Student: The target is a DUF2794 domain-containing protein from Maricaulis: MQSLSPFAKRKPDPVMWNRRELDAILRVYGRFVAQGEWKDYAIDGLRTEAVFSIFRRASEVPMFTVVKTPADTNRQGQYKVIAMSGQILKRGNDLTQVMKVFEKKKFQVID

The starting nanobody, numbered sequentially like the target, is: QVQLVESGGGLVQAGGSLRLSCAASGFTISNADVHWYRQAPGKEREWVAAIYRVLNLTHYADSVKGRFTISRDNAKNTVYLQMNSLKPEDTAVYYCNVDRFLRGGGSEEYWGQGTQVTVSA

This is the structural model for those sequences.
């Protein structure tokens, strides 16, 4: 809810992750990096959404993306995790809860 | 060309402190995620702490929270692990692990050779 200066032609700021959101995502990411499952990530701020992309190897296609779309807050939730297939694995307004999708057995290292 | 030089290990009594250093050359440490791992004899390597290029966010293993602090000094191109209130169970070889992110995408992983930390009772 900030107005731009009447004398400046500035593009709207992109949707960005805040510190608490990045902390929540990286806490999960760090576990999987330590286990050797995830190797790389990228962060992008776009006009309508913020994206955290997760890569298993030196792949150009993300294995997962975590997306914040603030416009969806009053719909099905502003946060979602998307698989490489495009399938939404989990969505909601509580990022910590959405990130718990990675706590399911299929994402755990099995010795 | 890329080198990581670890230092600061040694022998210390329980309750004491040590500061480990991971000095990087051949790339800018601010563009990297840096982790510390440790490995005690006969045990699997254990993740200890991370500092991410994103906002210098830091995370710690539960076993070291409140006692260890990871930090980055960009001017010296060095990452530190300050270890306070050391316990005998902290005895291990400590390894610096760097994920260097590349402009075209992807990352390069580098490991230091490790530095021994021994905490006597």
């Amino acid at each position: 809810m900030q107005s731009l200066s009447p004398f400046a032609k500035r593009k709207p700021d992109p949707v960005m992750w805040n510190r608490r959101e990045l902390d929540a995502i990286l806490r999960v990411y760090g576990r999987f990096v330590a286990q050797g499952e995830w190797k790389d990530y990228a962060i992008d701020g776009l006009r309508t959404e913020a994206v955290f992309s997760i890569f298993r190897r030196a792949s150009e296609v993300p294995m997962f993306t975590v997306v914040k779309t603030p416009a969806d807050t009053n719909r099905q939730g502003q946060y979602k995790v998307i698989a490489m297939s495009g399938q939404i694995l989990k969505r909601g307004n509580d990022l910590t809860q959405v990130m718990k999708v990675f706590e399911k057995k299929k994402f755990q290292v099995i010795d | 060309q890329v080198q990581l030089v670890e230092s600061g290990g040694g022998l210390v009594q329980a309750g004491g402190s040590l500061r480990l250093s991971c000095a990087a050359s051949g790339f800018t440490i601010s563009n990297a995620d840096v982790h510390w791992y440790r490995q005690a004899p006969g045990k699997e390597r254990e993740w200890v702490a991370a500092i991410y290029r994103v906002l210098n966010l830091t995370h710690y293993a539960d076993s070291v929270k409140g006692r260890f602090t990871i930090s980055r000094d960009n001017a010296k191109n060095t990452v530190y692990l300050q270890m306070n209130s050391l316990k005998p169970e902290d005895t291990a070889v400590y390894y610096c692990n760097v994920d260097r992110f590349l402009r075209g995408g992807g990352s390069e992983e580098y490991w230091g050779q490790g530095t021994q930390v021994t905490v006597s009772a």

Tutor: Every structure and binding outcome here is a computer prediction, not a measurement.

Student: In CDR2, the binder's Leu57 rests against target Arg19, Leu22 and Asp23. How does p.Leu57Val fare against the starting design?

Tutor: It is predicted to fare worse, with no reliable placement on the target. Valine is shorter and may not reach that helix.

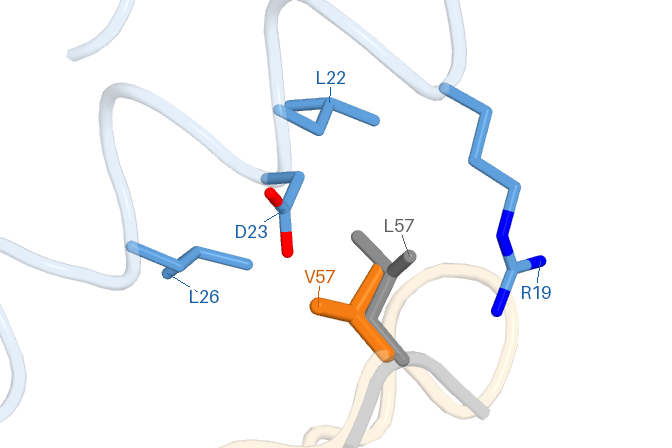
The p.Leu57Val replacement by target Arg19, Leu22, Asp23 and Leu26, with the old side chain gray, the new orange and target residues blue. The close-ups each come from a single predicted structure, whose polar contacts are dashed; only those that persist from model to model count as bonds in the text.

Student: The binder's Arg53, also in CDR2, lies against target Tyr41 and hydrogen-bonds to it, backbone included. Is p.Arg53Met a stronger or weaker candidate?

Tutor: Weaker, the prediction suggests, and its position is uncertain. Methionine is long and flexible too, but lacks arginine's charge and hydrogen-bond donors.

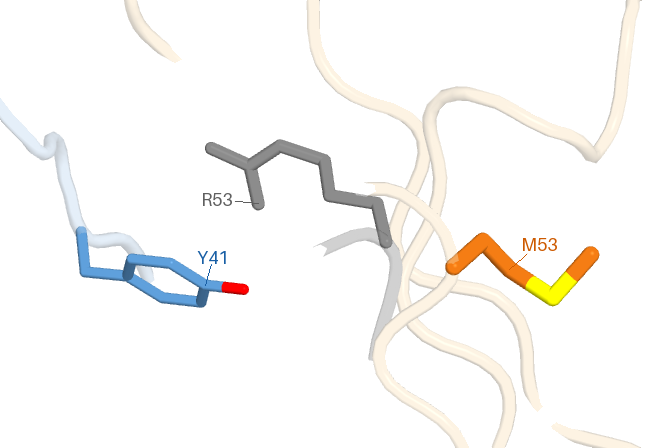
The p.Arg53Met mutant laid onto the earlier pose, by target Tyr41.

Student: Would p.Arg53Tyr, at that same contact with target Tyr41, mature affinity?

Tutor: No, predicted affinity erodes, and no dependable pose emerges. A rigid ring probably cannot reproduce arginine's bonding geometry.

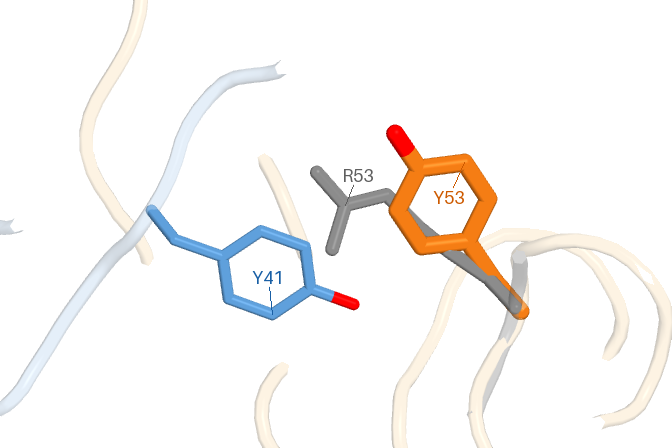
The p.Arg53Tyr mutant laid onto the earlier pose, by target Tyr41.

Student: Does p.Leu57Lys damage the interface where leucine meets target Arg19, Leu22 and Asp23?

Tutor: Yes, modelled binding suffers, with no clear docking position. Lysine could in principle pair with target Asp23, but may be unwelcome beside Arg19 and the hydrophobic Leu22.

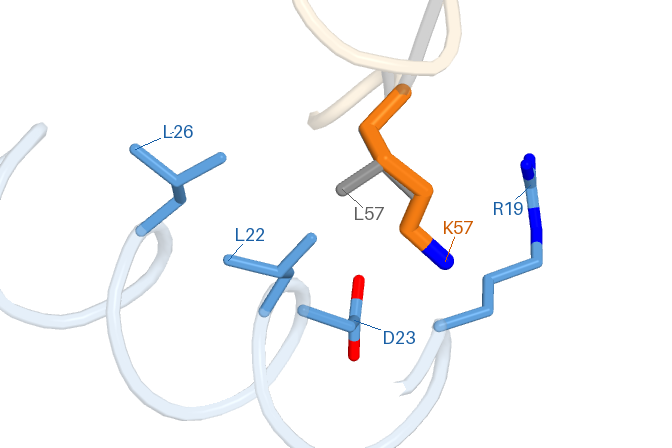
The p.Leu57Lys mutant laid onto the earlier pose, by target Arg19, Leu22, Asp23 and Leu26.

Student: How is binding affected by p.Leu57Tyr, on that same patch?

Tutor: Negatively, by prediction, and the pose is again unreliable. With smaller, charged and aromatic replacements all losing, leucine's shape and nonpolar surface seem to suit this helix.

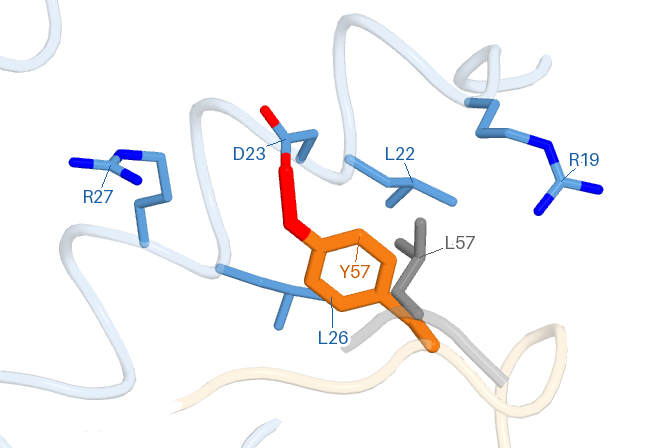
The p.Leu57Tyr replacement by target Arg19, Leu22, Asp23, Leu26 and Arg27.

Student: In CDR3, the binder's Phe101 leans on target Asp40 and Tyr41. How does p.Phe101Ser compare with the current lead, still the starting design?

Tutor: It is predicted to fare better and becomes the current lead. Serine keeps contact with target Asp40, and the binder's Arg53 gains a salt bridge to that residue, although binder Gly106 and Ser107 lose hydrogen bonds to target Asp40 and Lys39, respectively. Removing the ring may make room for the charges to pair.

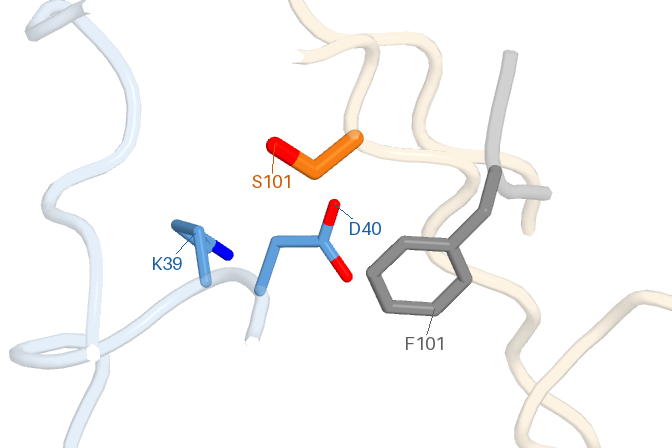
The p.Phe101Ser replacement by target Lys39 and Asp40, with the old binder laid onto the new pose.

Student: The binder's neighboring Leu102 has no consistent target contact. Is p.Leu102Phe a stronger or weaker candidate?

Tutor: Weaker, as modelled. The phenylalanine only grazes target Asp40, and the contacts do not explain the decline.

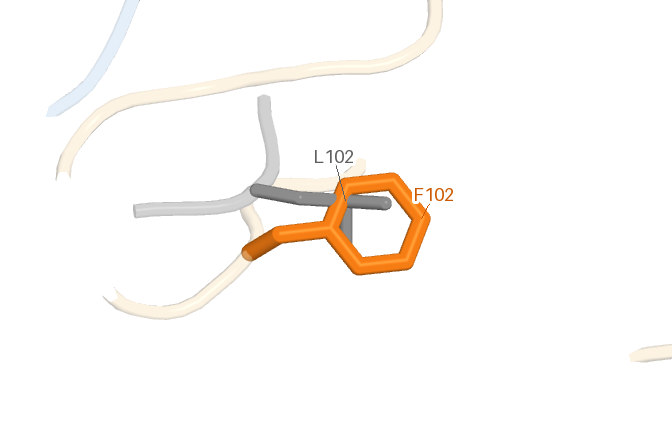
A close-up of p.Leu102Phe, with no target residue near enough to draw.

Student: In the current lead, CDR3's Asp99 forms a salt bridge with target Lys39. Would p.Asp99Phe mature affinity?

Tutor: Yes, predicted affinity improves, and it joins p.Phe101Ser in the current lead. The ring lies against target Lys39. Lysine has a long hydrocarbon stem, and covering it may be worth more than the salt bridge.

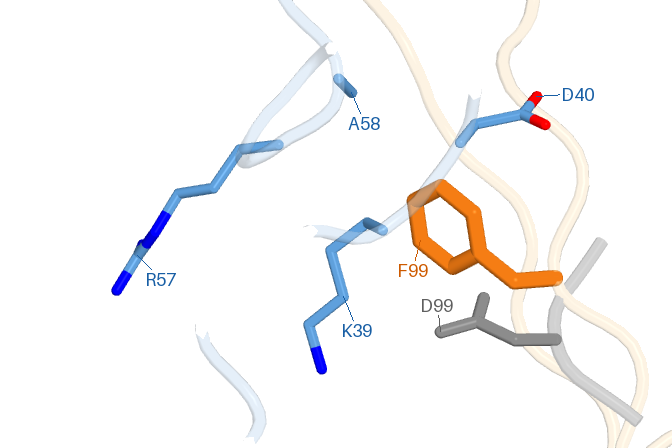
The p.Asp99Phe replacement by target Lys39, Asp40, Arg57 and Ala58.

Student: The binder's Arg53 now pairs with target Asp40 while contacting Tyr41 and bonding to its backbone. Does p.Arg53Tyr damage this interface?

Tutor: Yes, computed binding suffers badly, with no trustworthy pose. Tyrosine now presumably forfeits a salt bridge as well.

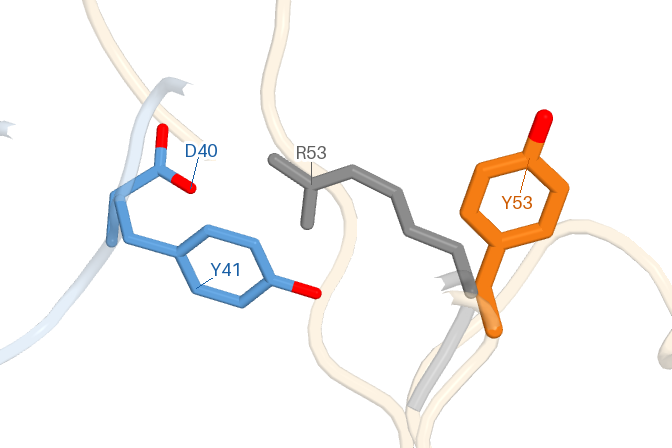
The p.Arg53Tyr replacement by target Asp40 and Tyr41.

Student: In CDR1, the binder's Asp33 touches and hydrogen-bonds to target Tyr41. How does p.Asp33Ser affect binding?

Tutor: Very negatively, in the prediction, which finds no settled placement. Serine can hydrogen-bond, but is shorter and uncharged, so it may hold the tyrosine poorly.

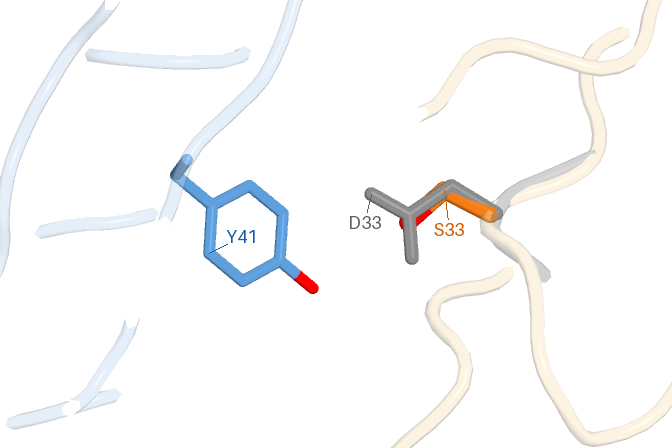
The p.Asp33Ser mutant laid onto the earlier pose, by target Tyr41.

Student: The binder's Phe99 rests on target Lys39. How does p.Phe99His fare against the current lead?

Tutor: Far better, by prediction, so it becomes the current lead. Histidine contacts target Val33 and hydrogen-bonds to the backbone of target Lys39, while the binder's His59 settles against target Asp23. The likely advantage is a ring that can both pack and form a polar bond.

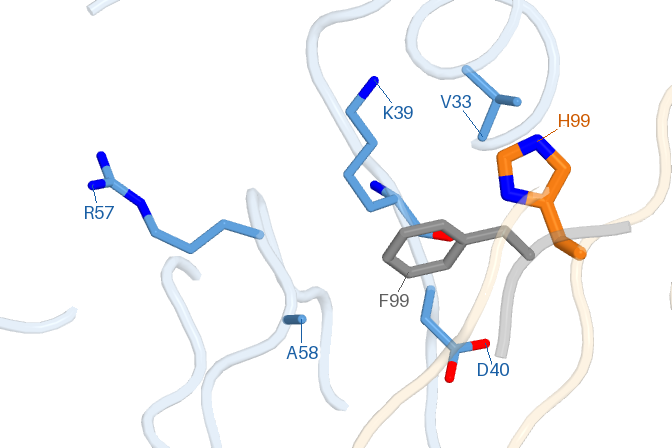
The p.Phe99His replacement by target Val33, Lys39, Asp40, Arg57 and Ala58.

Student: With the binder's Arg53 still holding target Asp40 and Tyr41, is p.Arg53Trp a stronger or weaker candidate?

Tutor: Much weaker, as modelled. Tryptophan hydrogen-bonds to target Tyr41, but loses the backbone bond and the salt bridge, which probably matter more.

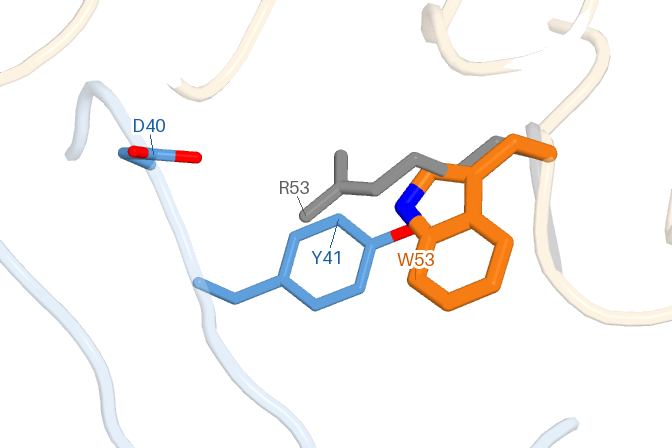
The p.Arg53Trp replacement by target Asp40 and Tyr41.

Student: In CDR2, the binder's His59 hydrogen-bonds to target Asp23 and nestles against Asp23, Leu26 and Arg27. Would p.His59Trp mature affinity?

Tutor: No, predicted affinity drops sharply. Tryptophan retains only target Arg27, and the binder's Leu57 loses touch with target Asp23. The larger ring seems to fit this helix poorly.

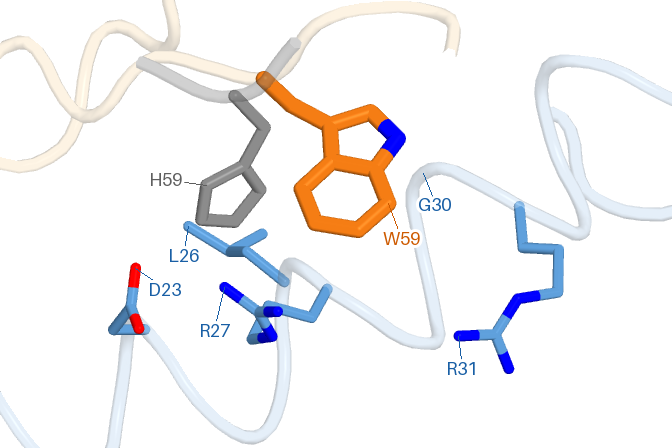
The p.His59Trp replacement by target Asp23, Leu26, Arg27, Gly30 and Arg31.

Student: Does p.Arg53Ile damage the interface where arginine engages target Asp40 and Tyr41?

Tutor: Yes, modelled binding suffers greatly. Isoleucine hardly reaches target Tyr41, and binder His99 loses its bond to the target's Lys39 backbone, though binder His59 gains one to the target's Arg27 backbone. Like the other replacements here, it lacks arginine's long, charged tip, which likely explains the loss.

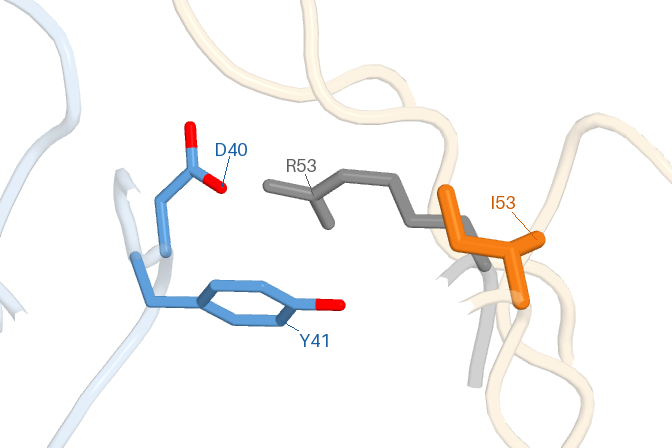
The p.Arg53Ile replacement by target Asp40 and Tyr41.

Student: The binder's Asp33 still bonds to target Tyr41. How does p.Asp33Glu affect binding?

Tutor: Very negatively, by prediction, leaving the pose uncertain. The charge is preserved, so the extra carbon probably misplaces the carboxylate.

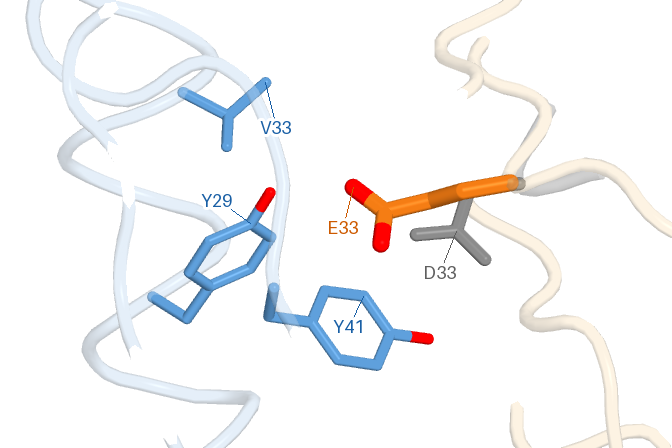
The p.Asp33Glu mutant laid onto the earlier pose, by target Tyr29, Val33 and Tyr41.

Student: In CDR2, the binder's Leu55 lies along target Arg19 and bonds to it through its own backbone. How does p.Leu55Asn fare?

Tutor: It is predicted to fare worse than the current lead. The backbone bond survives but the packing goes, suggesting that the arginine's stem prefers a nonpolar neighbor.

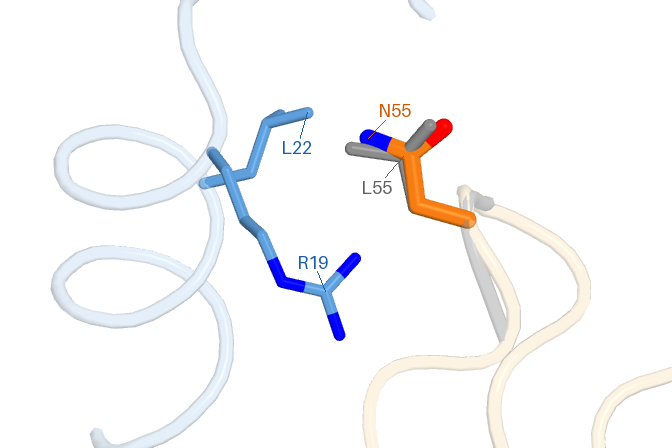
The p.Leu55Asn replacement by target Arg19 and Leu22.

Student: Is p.Asp33Tyr, replacing the aspartate that bonds to target Tyr41, a stronger or weaker candidate?

Tutor: Far weaker, the prediction suggests, with no convincing placement. A bulky, neutral ring is probably a poor substitute for a compact acid.

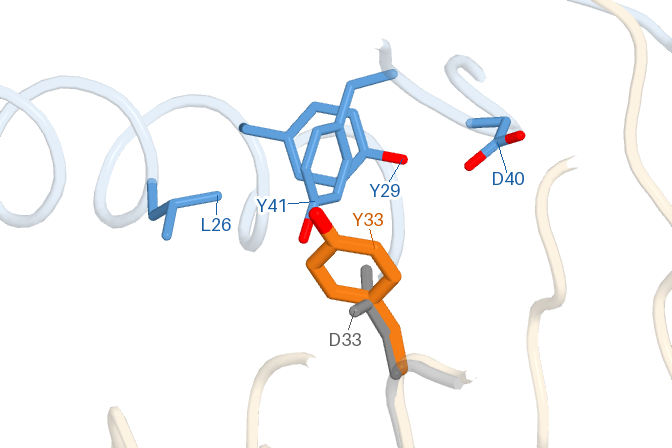
The p.Asp33Tyr mutant laid onto the earlier pose, by target Leu26, Tyr29, Asp40 and Tyr41.

Student: Would p.Asp33Asn, at that same contact with target Tyr41, mature affinity?

Tutor: No, predicted affinity falls steeply, and the pose is unresolved. Asparagine keeps the size without the charge, while glutamate keeps the charge without the size, so this position appears to need both.

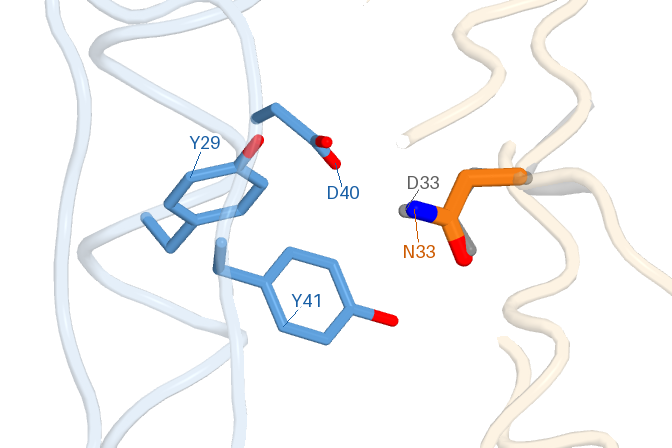
The p.Asp33Asn mutant laid onto the earlier pose, by target Tyr29, Asp40 and Tyr41.

Student: The binder's His99 touches target Val33 and bonds to the target's Lys39 backbone. Does p.His99Ser damage the interface?

Tutor: Yes, computed binding suffers severely. Serine merely brushes target Lys39. Binder Ser101 gains packing against target Asp40, but binder Ser107 loses it, and binder His59 no longer packs against target Asp23. Serine seems too short to do the ring's job.

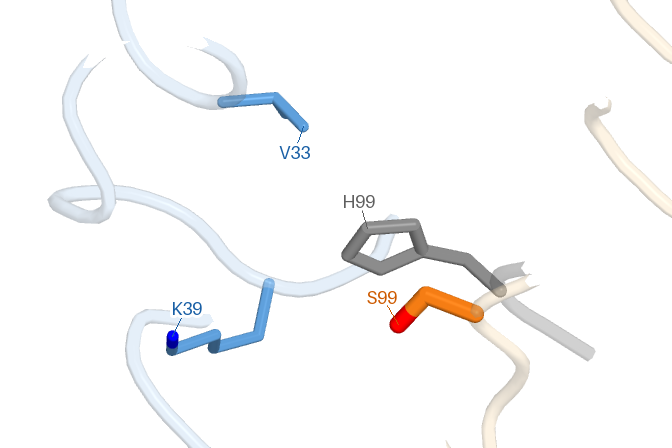
The p.His99Ser replacement by target Val33 and Lys39.

Student: Which design is best overall?

Tutor: The p.Asp99His/p.Phe101Ser mutant, predicted to bind far better than the start, with a confidently modelled interface: QVQLVESGGGLVQAGGSLRLSCAASGFTISNADVHWYRQAPGKEREWVAAIYRVLNLTHYADSVKGRFTISRDNAKNTVYLQMNSLKPEDTAVYYCNVHRSLRGGGSEEYWGQGTQVTVSA

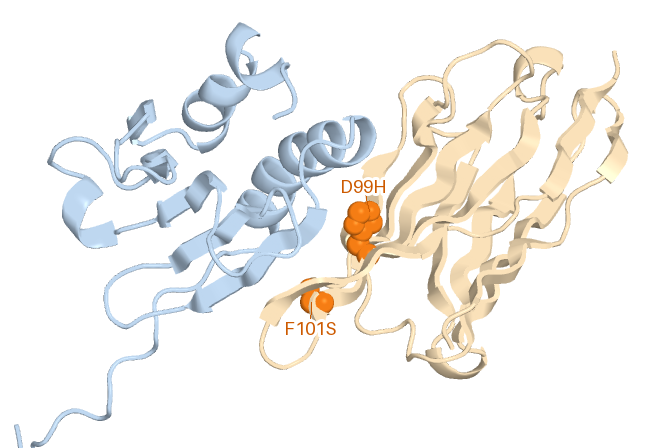
The whole final complex, with the target pale blue, the binder pale orange and the side chains that differ from the start as orange spheres.

Student: What does this target want from a binder?

Tutor: Along the target's Lys39, Asp40 and Tyr41, the predictions favor precise polar partners. On the binder, that means Asp33 bonding to the tyrosine, Arg53 reaching both the aspartate and the tyrosine's backbone, and His99 linking the lysine's backbone with target Val33. They also favor a small side chain at binder position 101, where serine hydrogen-bonds to target Asp40 in the final model.

On the helical face, they favor binder Leu55 against target Arg19, binder Leu57 against target Arg19, Leu22, Asp23 and Leu26, and binder His59 bonding to target Asp23. The binder's Tyr37, Trp47, Tyr52 and Val54 add packing and its Glu109 pairs with target Lys39, but these are untested.

The predictions argue against replacing the binder's Asp33 or Arg53, even conservatively in the case of Asp33, against bulky aromatics at binder positions 57, 59, 101 and 102, and against trading its Leu55, Leu57 or His99 for shorter or, in the leucines' case, more polar side chains.